Researcher: The target is a bacterial NifU-family protein of the SUF iron-sulfur assembly system.

Target sequence: MDIYAQNIIDHYHAPHNCGRLSEPKLSSSQVNISCGDQIVVDMKIEDDKIKDLKFEADGCAISIAAMSLLSDYLLNKNKAEVLALKYQDILNILGVPVAERRYKCVLLGLLAVQNIILKAENNPERTWDDLL

Starting binder, 82 residues: MLEKFKKFVLENAKEDSSYMRKIMEAQLKDSVKEVEEMLKKQKGGLTEAERERLKSIARKFIPDDEELYQQLFQILEDEFNQ

A model of the two together, with the target as the first chain:
Amino acid sequence: MDIYAQNIIDHYHAPHNCGRLSEPKLSSSQVNISCGDQIVVDMKIEDDKIKDLKFEADGCAISIAAMSLLSDYLLNKNKAEVLALKYQDILNILGVPVAERRYKCVLLGLLAVQNIILKAENNPERTWDDLL
Amino acid sequence: MLEKFKKFVLENAKEDSSYMRKIMEAQLKDSVKEVEEMLKKQKGGLTEAERERLKSIARKFIPDDEELYQQLFQILEDEFNQ
């Protein structure tokens, strides 16, 4: 029974939290240049908590589903909790193994989200290897 | 429709498990629909925007093997040159 595959397919076809937020908001975009996958994430942070998040993406099924599941997970998390997330945490959220060659699909949304926080704090932005 | 594209992906996309193959097949079905819509709207030769989209579609299935990626992109491009 491939209930885990169906969950990924469902989040790929109907991702949660799709769209854009109105101002005031924090935003970041991320592109995987090697394949053209891209994401834009909007966030509202109040009292050190993520209160709202929306995204738009054009990517593989894994990148879209990972961000859809992550977007639900992130609501009401604080900035430190979000910055502590790594590749393995996203694999755990997905609930399935993903081939190593697709690691940028797994990380696309997380990198965009973390860089929202880092940029707002005037800290250096992360790259893919920082989240492994 | 798009039988060469579908056959190439099913034979050459290297998915390690049955559940990843199911995910890939769902993605393939969507991509076939997208390419079919692009073909219905075609009014001449392939535009640069359409070419870049086809590259993105091909890369989603073949992210790391450049030779296979180029073959898949050529299959897609050939549909627009018929």

Where is the site?

Modeller: It spans the target's helical A5, I8, I9, Y12 and H13, a patch at V96 and P97, loops bearing C35 and C60, and the basic pair R101 and R102. All structures and binding effects here are computed, not measured.

Researcher: The starting binder is our first template, the design to beat. What about E15D, D30L and K60E? E15 pairs with target R101 and R102, D30 hydrogen-bonds to Y12 and H13, and K60 pairs with D37 and D58.

Modeller: Predicted affinity decreases sharply, and no reliable pose emerges. Lost hydrogen bonds and an acid facing target acids may both contribute.

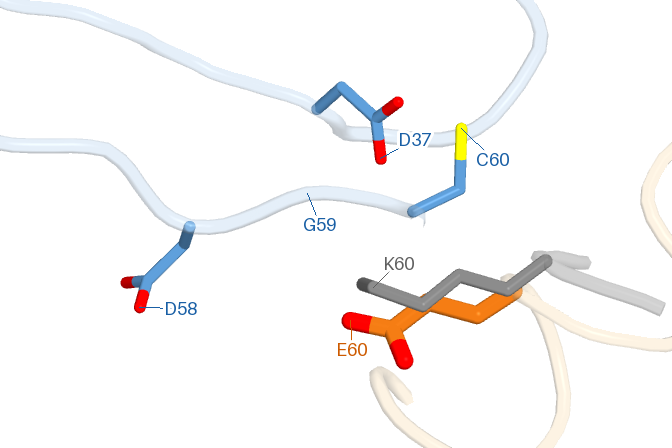
K60E near target D37 and D58, with old side chains gray, new ones orange and target residues blue. Throughout, dashed lines are the polar contacts of just the one model drawn; the text follows the consensus of the predictions, so the two can differ.

Researcher: And P63L? This loop proline rests against target R102.

Modeller: The mutant is a better predicted binder and becomes the template. Leucine keeps that contact, perhaps fitting arginine's hydrocarbon stem better. Binder D16 gains a salt bridge to target R101, while binder K60 loses one to D58.

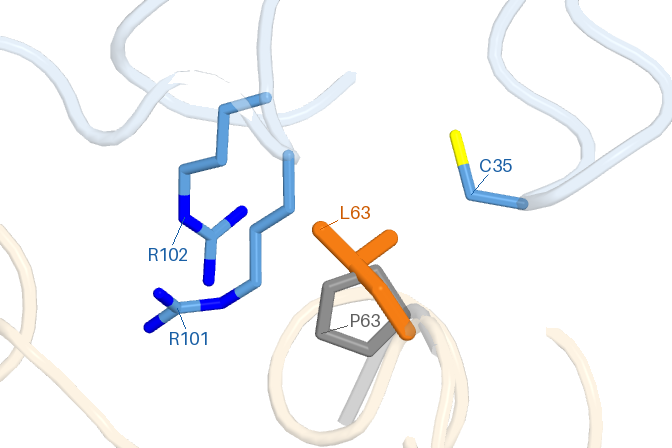
P63L beside target R101 and R102.

Researcher: What of A13Q, Y19I and S56V? A13 has no steady contact, Y19 covers target M1, Y4, A5, V96 and P97, and S56 grazes C35.

Modeller: The calculation favors them, so all three carry forward. I19 meets target D2, A5, V96 and P97, and binder M20 now reaches V96 and P97. A smaller residue 19 may make room, though no edit is isolated.

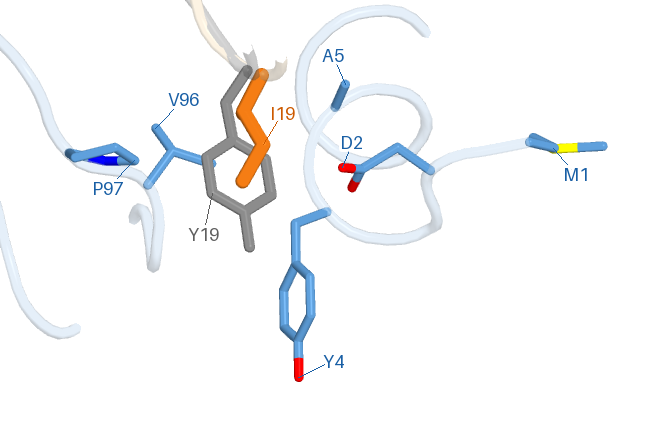
Y19I among target A5, V96 and P97.

Researcher: A26V? The alanine sits against target I9.

Modeller: Predicted affinity is essentially unchanged, and the template stays. Valine touches the same residue, while binder D30 stops packing against target Y12.

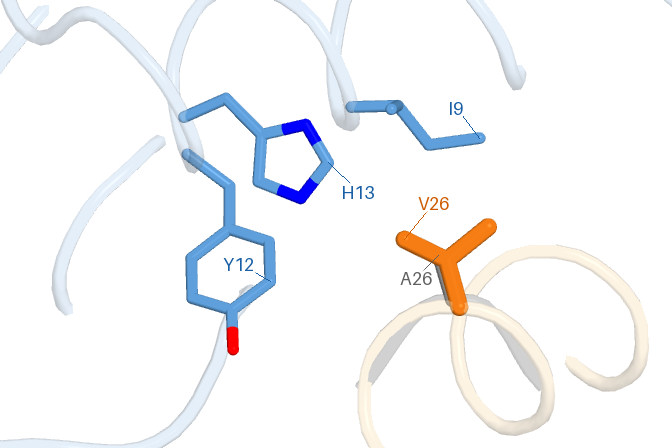
A26V beside target I9.

Researcher: How about I23F, D30L and R59E? I23 contacts target A5 and I8, D30 bonds to Y12 and H13, and R59 leans on C35.

Modeller: This is a far poorer predicted binder, without a dependable pose. Crowding at 23 or lost hydrogen bonds at 30 could be responsible.

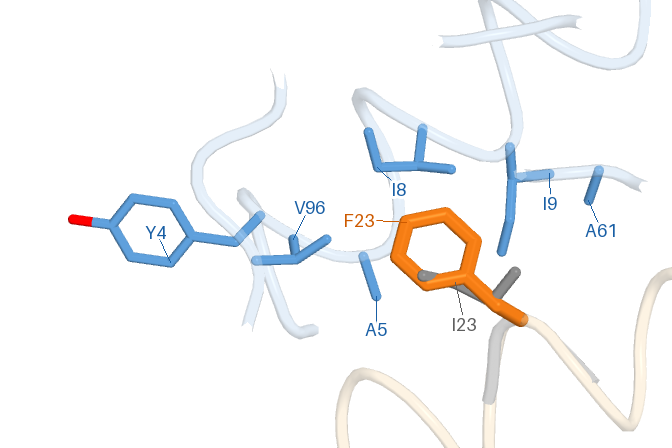
I23F near target A5 and I8, with the mutant laid onto the template's pose.

Researcher: Take K22E, A26V and F61Y. K22 touches target D2 and A5, A26 touches I9, and F61 skims R102.

Modeller: Predicted affinity increases, making this the template. E22 contacts target M1 and A5 and hydrogen-bonds to D2's backbone; the other two keep their contacts. Since A26V alone is neutral, that bond is a plausible cause, but F61Y may contribute.

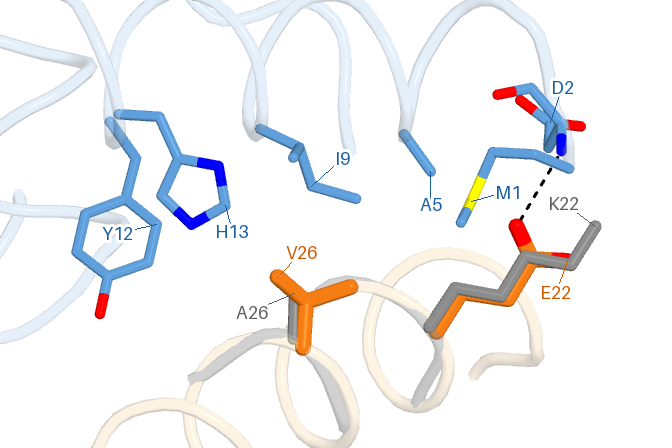
K22E and A26V along target M1, D2, A5 and I9.

Researcher: And Q27E, D30E and K60E? Q27 touches target Y12 and C60 and bonds to A61's backbone. D30 bonds to Y12 and H13, and K60's backbone to R102.

Modeller: The calculation disfavors this mutant. E27 loses target C60, E30 loses the Y12 hydrogen bond, and E60 sits near D37. Repulsion between those last two acids may add to the cost.

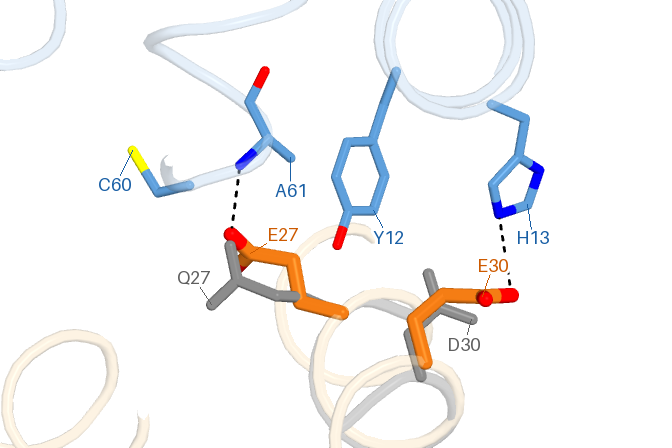
Q27E and D30E near target Y12, H13, C60 and A61.

Researcher: V56N? The valine only brushes target C35 and G36.

Modeller: The calculation has no real preference, so we keep valine. Asparagine is just as peripheral, which may explain the tolerance.

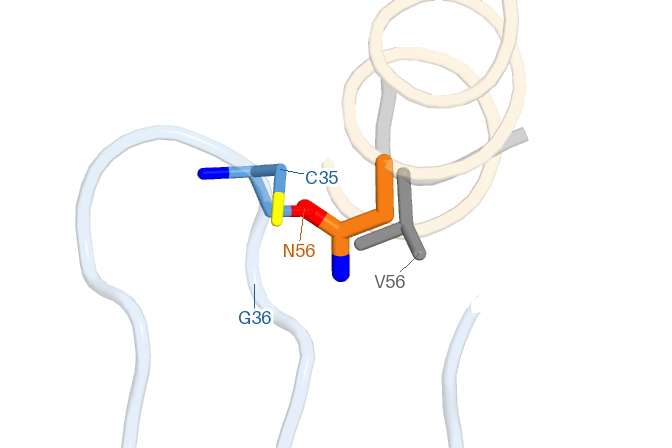
V56N beside target C35 and G36.

Researcher: What about K14R, M20Y and R59H? K14's backbone bonds to target R101, M20 contacts I62 and V96 through V98, and R59 touches C35.

Modeller: They give a poorer predicted binder. R14 has no steady contact, H59 retains target C35, and Y20 trades V96 through V98 for a hydrogen bond to R102. Leaving that hydrophobic patch may be costly.

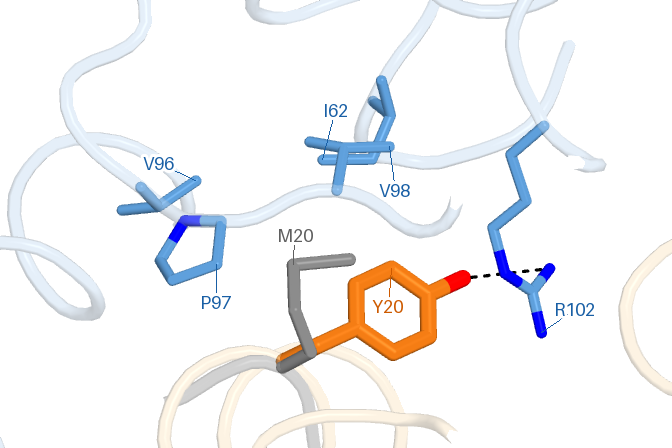
M20Y among target I62, V96, P97, V98 and R102.

Researcher: I19L, V26L and V56Q? I19 touches target D2, A5, V96 and P97, V26 touches I9, and V56 grazes C35 and G36.

Modeller: Predicted affinity decreases greatly. L19 exchanges target P97 for Y4, L26 adds M1, and Q56 stays marginal. Binder E22 loses its backbone bond to D2, so the leucines may unsettle the helix's fit.

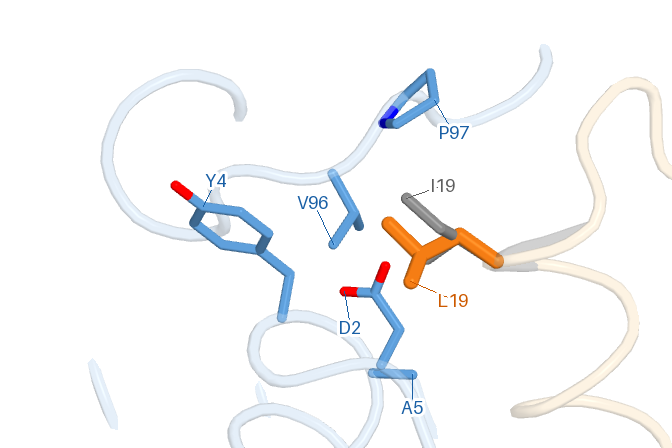
I19L among target Y4, A5, V96 and P97.

Researcher: Consider E15D, Q27L and L63E. E15 pairs with target R101 and R102, L63 lies against both, and Q27 meets Y12, C60 and A61.

Modeller: These are strongly disfavored by the calculation. The pose shifts, D15 pairs only with target R101, and L27 retains only Y12. E63 forms salt bridges to both arginines, apparently without making up for the losses.

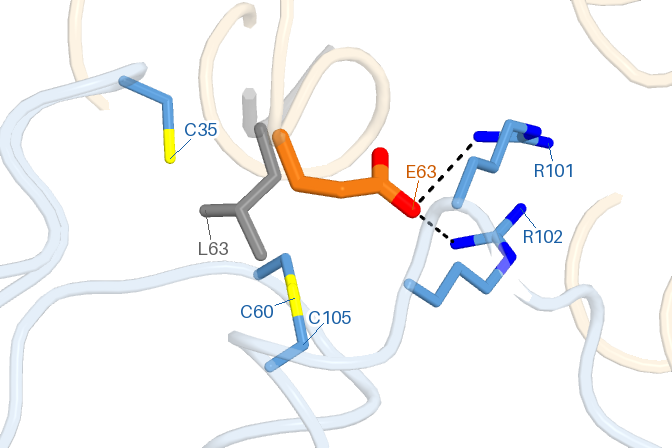
L63E near target R101 and R102, with the old binder laid onto the new pose.

Researcher: What does I23F do alone? The isoleucine sits against target A5 and I8.

Modeller: It makes a much poorer predicted binder. The ring adds target I9, I62 and V96, but binder I19 loses P97, and binder M20 loses V96 and P97. Its bulk probably displaces these neighbors.

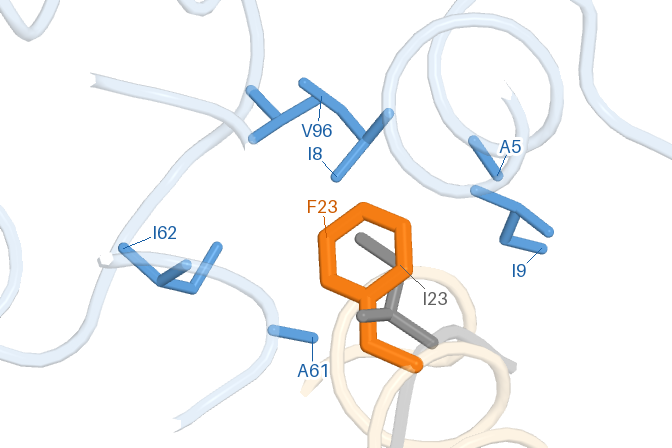
I23F among target A5, I8, I9, I62 and V96.

Researcher: E15G? The glutamate pairs with target R101 and R102.

Modeller: Predicted affinity decreases. Glycine forfeits both salt bridges, and the binder's packing around target P97 recedes. Binder D16 picks up both arginines but seems an incomplete substitute.

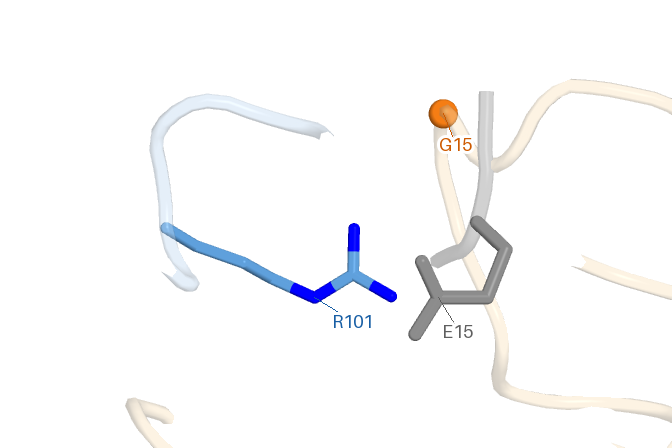
E15G near target R101, with the old binder laid onto the new pose.

Researcher: And K14E? The lysine's backbone bonds to target R101.

Modeller: Predicted affinity holds about level, and the template stands. E14 keeps that bond and adds a salt bridge to R101, while binder M20 loses target V96 and P97. These changes may cancel.

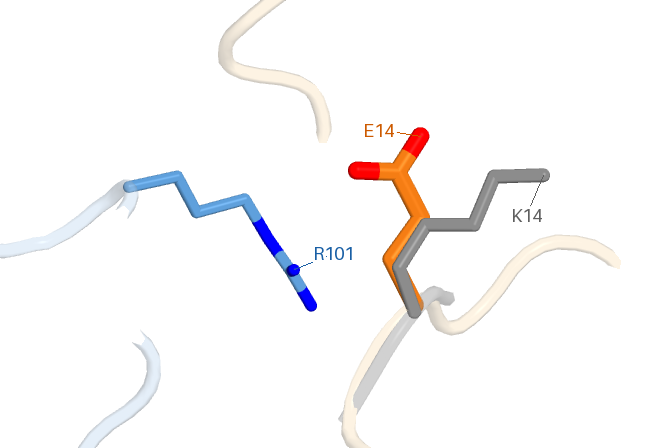
K14E beside target R101.

Researcher: How about E15Q, I19V and R59D? E15 pairs with both target arginines, I19 spans D2, A5, V96 and P97, and R59 touches C35.

Modeller: The calculation heavily disfavors the combination. Q15 merely grazes target R101, V19 misses P97, and D59 keeps C35. Lost charge pairing and reduced packing probably both matter.

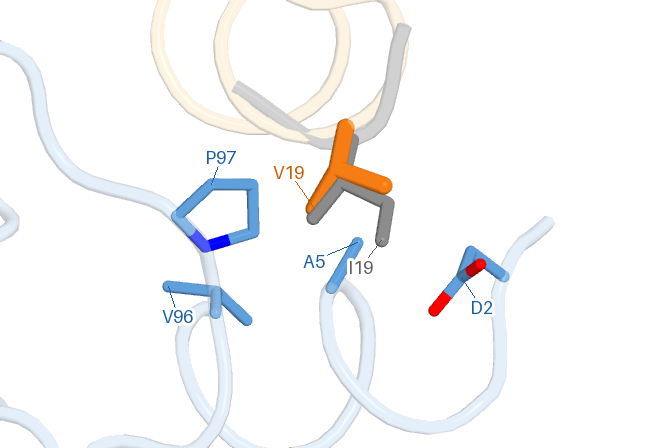
I19V among target D2, A5, V96 and P97.

Researcher: Q27L, D30N and R59G? Q27 bonds to target A61's backbone, D30 bonds to Y12 and H13, and R59 rests on C35.

Modeller: Predicted affinity decreases steeply, with no trustworthy pose. Leucine cannot make glutamine's side-chain hydrogen bond, but the three effects cannot be separated.

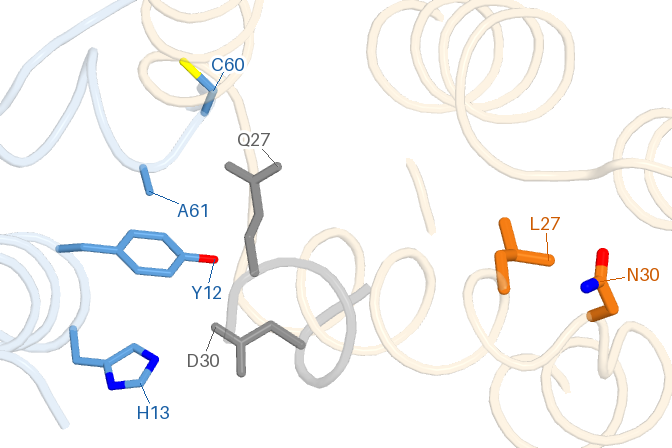
D30N and Q27L near target Y12, H13 and A61, with the mutant laid onto the template's pose.

Researcher: Which design comes out best?

Modeller: The template carrying A13Q, Y19I, K22E, A26V, S56V, F61Y and P63L. It is a far better predicted binder than the start, with a confidently modelled interface.

Final sequence: MLEKFKKFVLENQKEDSSIMREIMEVQLKDSVKEVEEMLKKQKGGLTEAERERLKVIARKYILDDEELYQQLFQILEDEFNQ

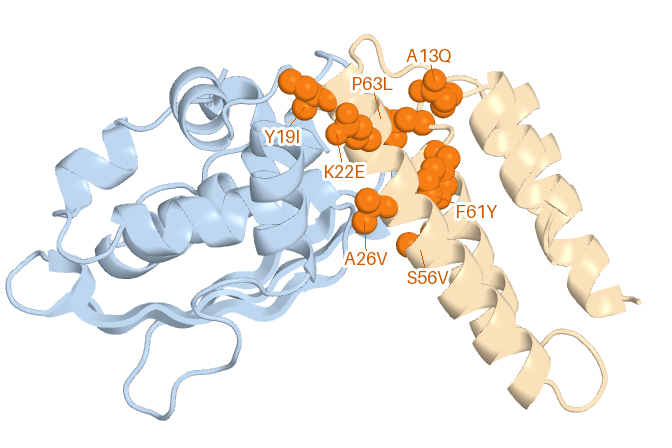
The final complex, with the target pale blue, the binder pale orange and changed side chains as orange spheres.

Researcher: What does this target want from a binder?

Modeller: The predictions favor moderately sized hydrophobic side chains along the binder's second helix: I19 and M20 against the target's V96 and P97, I23 against A5 and I8, and alanine or valine at 26 against I9. Polar residues flank them, with E22 bonding to target D2's backbone, Q27 to A61's, and D30 to Y12 and H13. At the target's arginines, the predictions favor glutamate at 15 and leucine at 63.

They argue against phenylalanine at 23 and losing the glutamate at 15. Acids at 60, near target D37, and replacements at 20, 27, 30 or 59 also look unfavorable, although they appear only in combinations. Positions 14 and 56 allow some variation. Extra contacts or salt bridges bring no predicted gain here when they come at the expense of packing around target V96 and P97.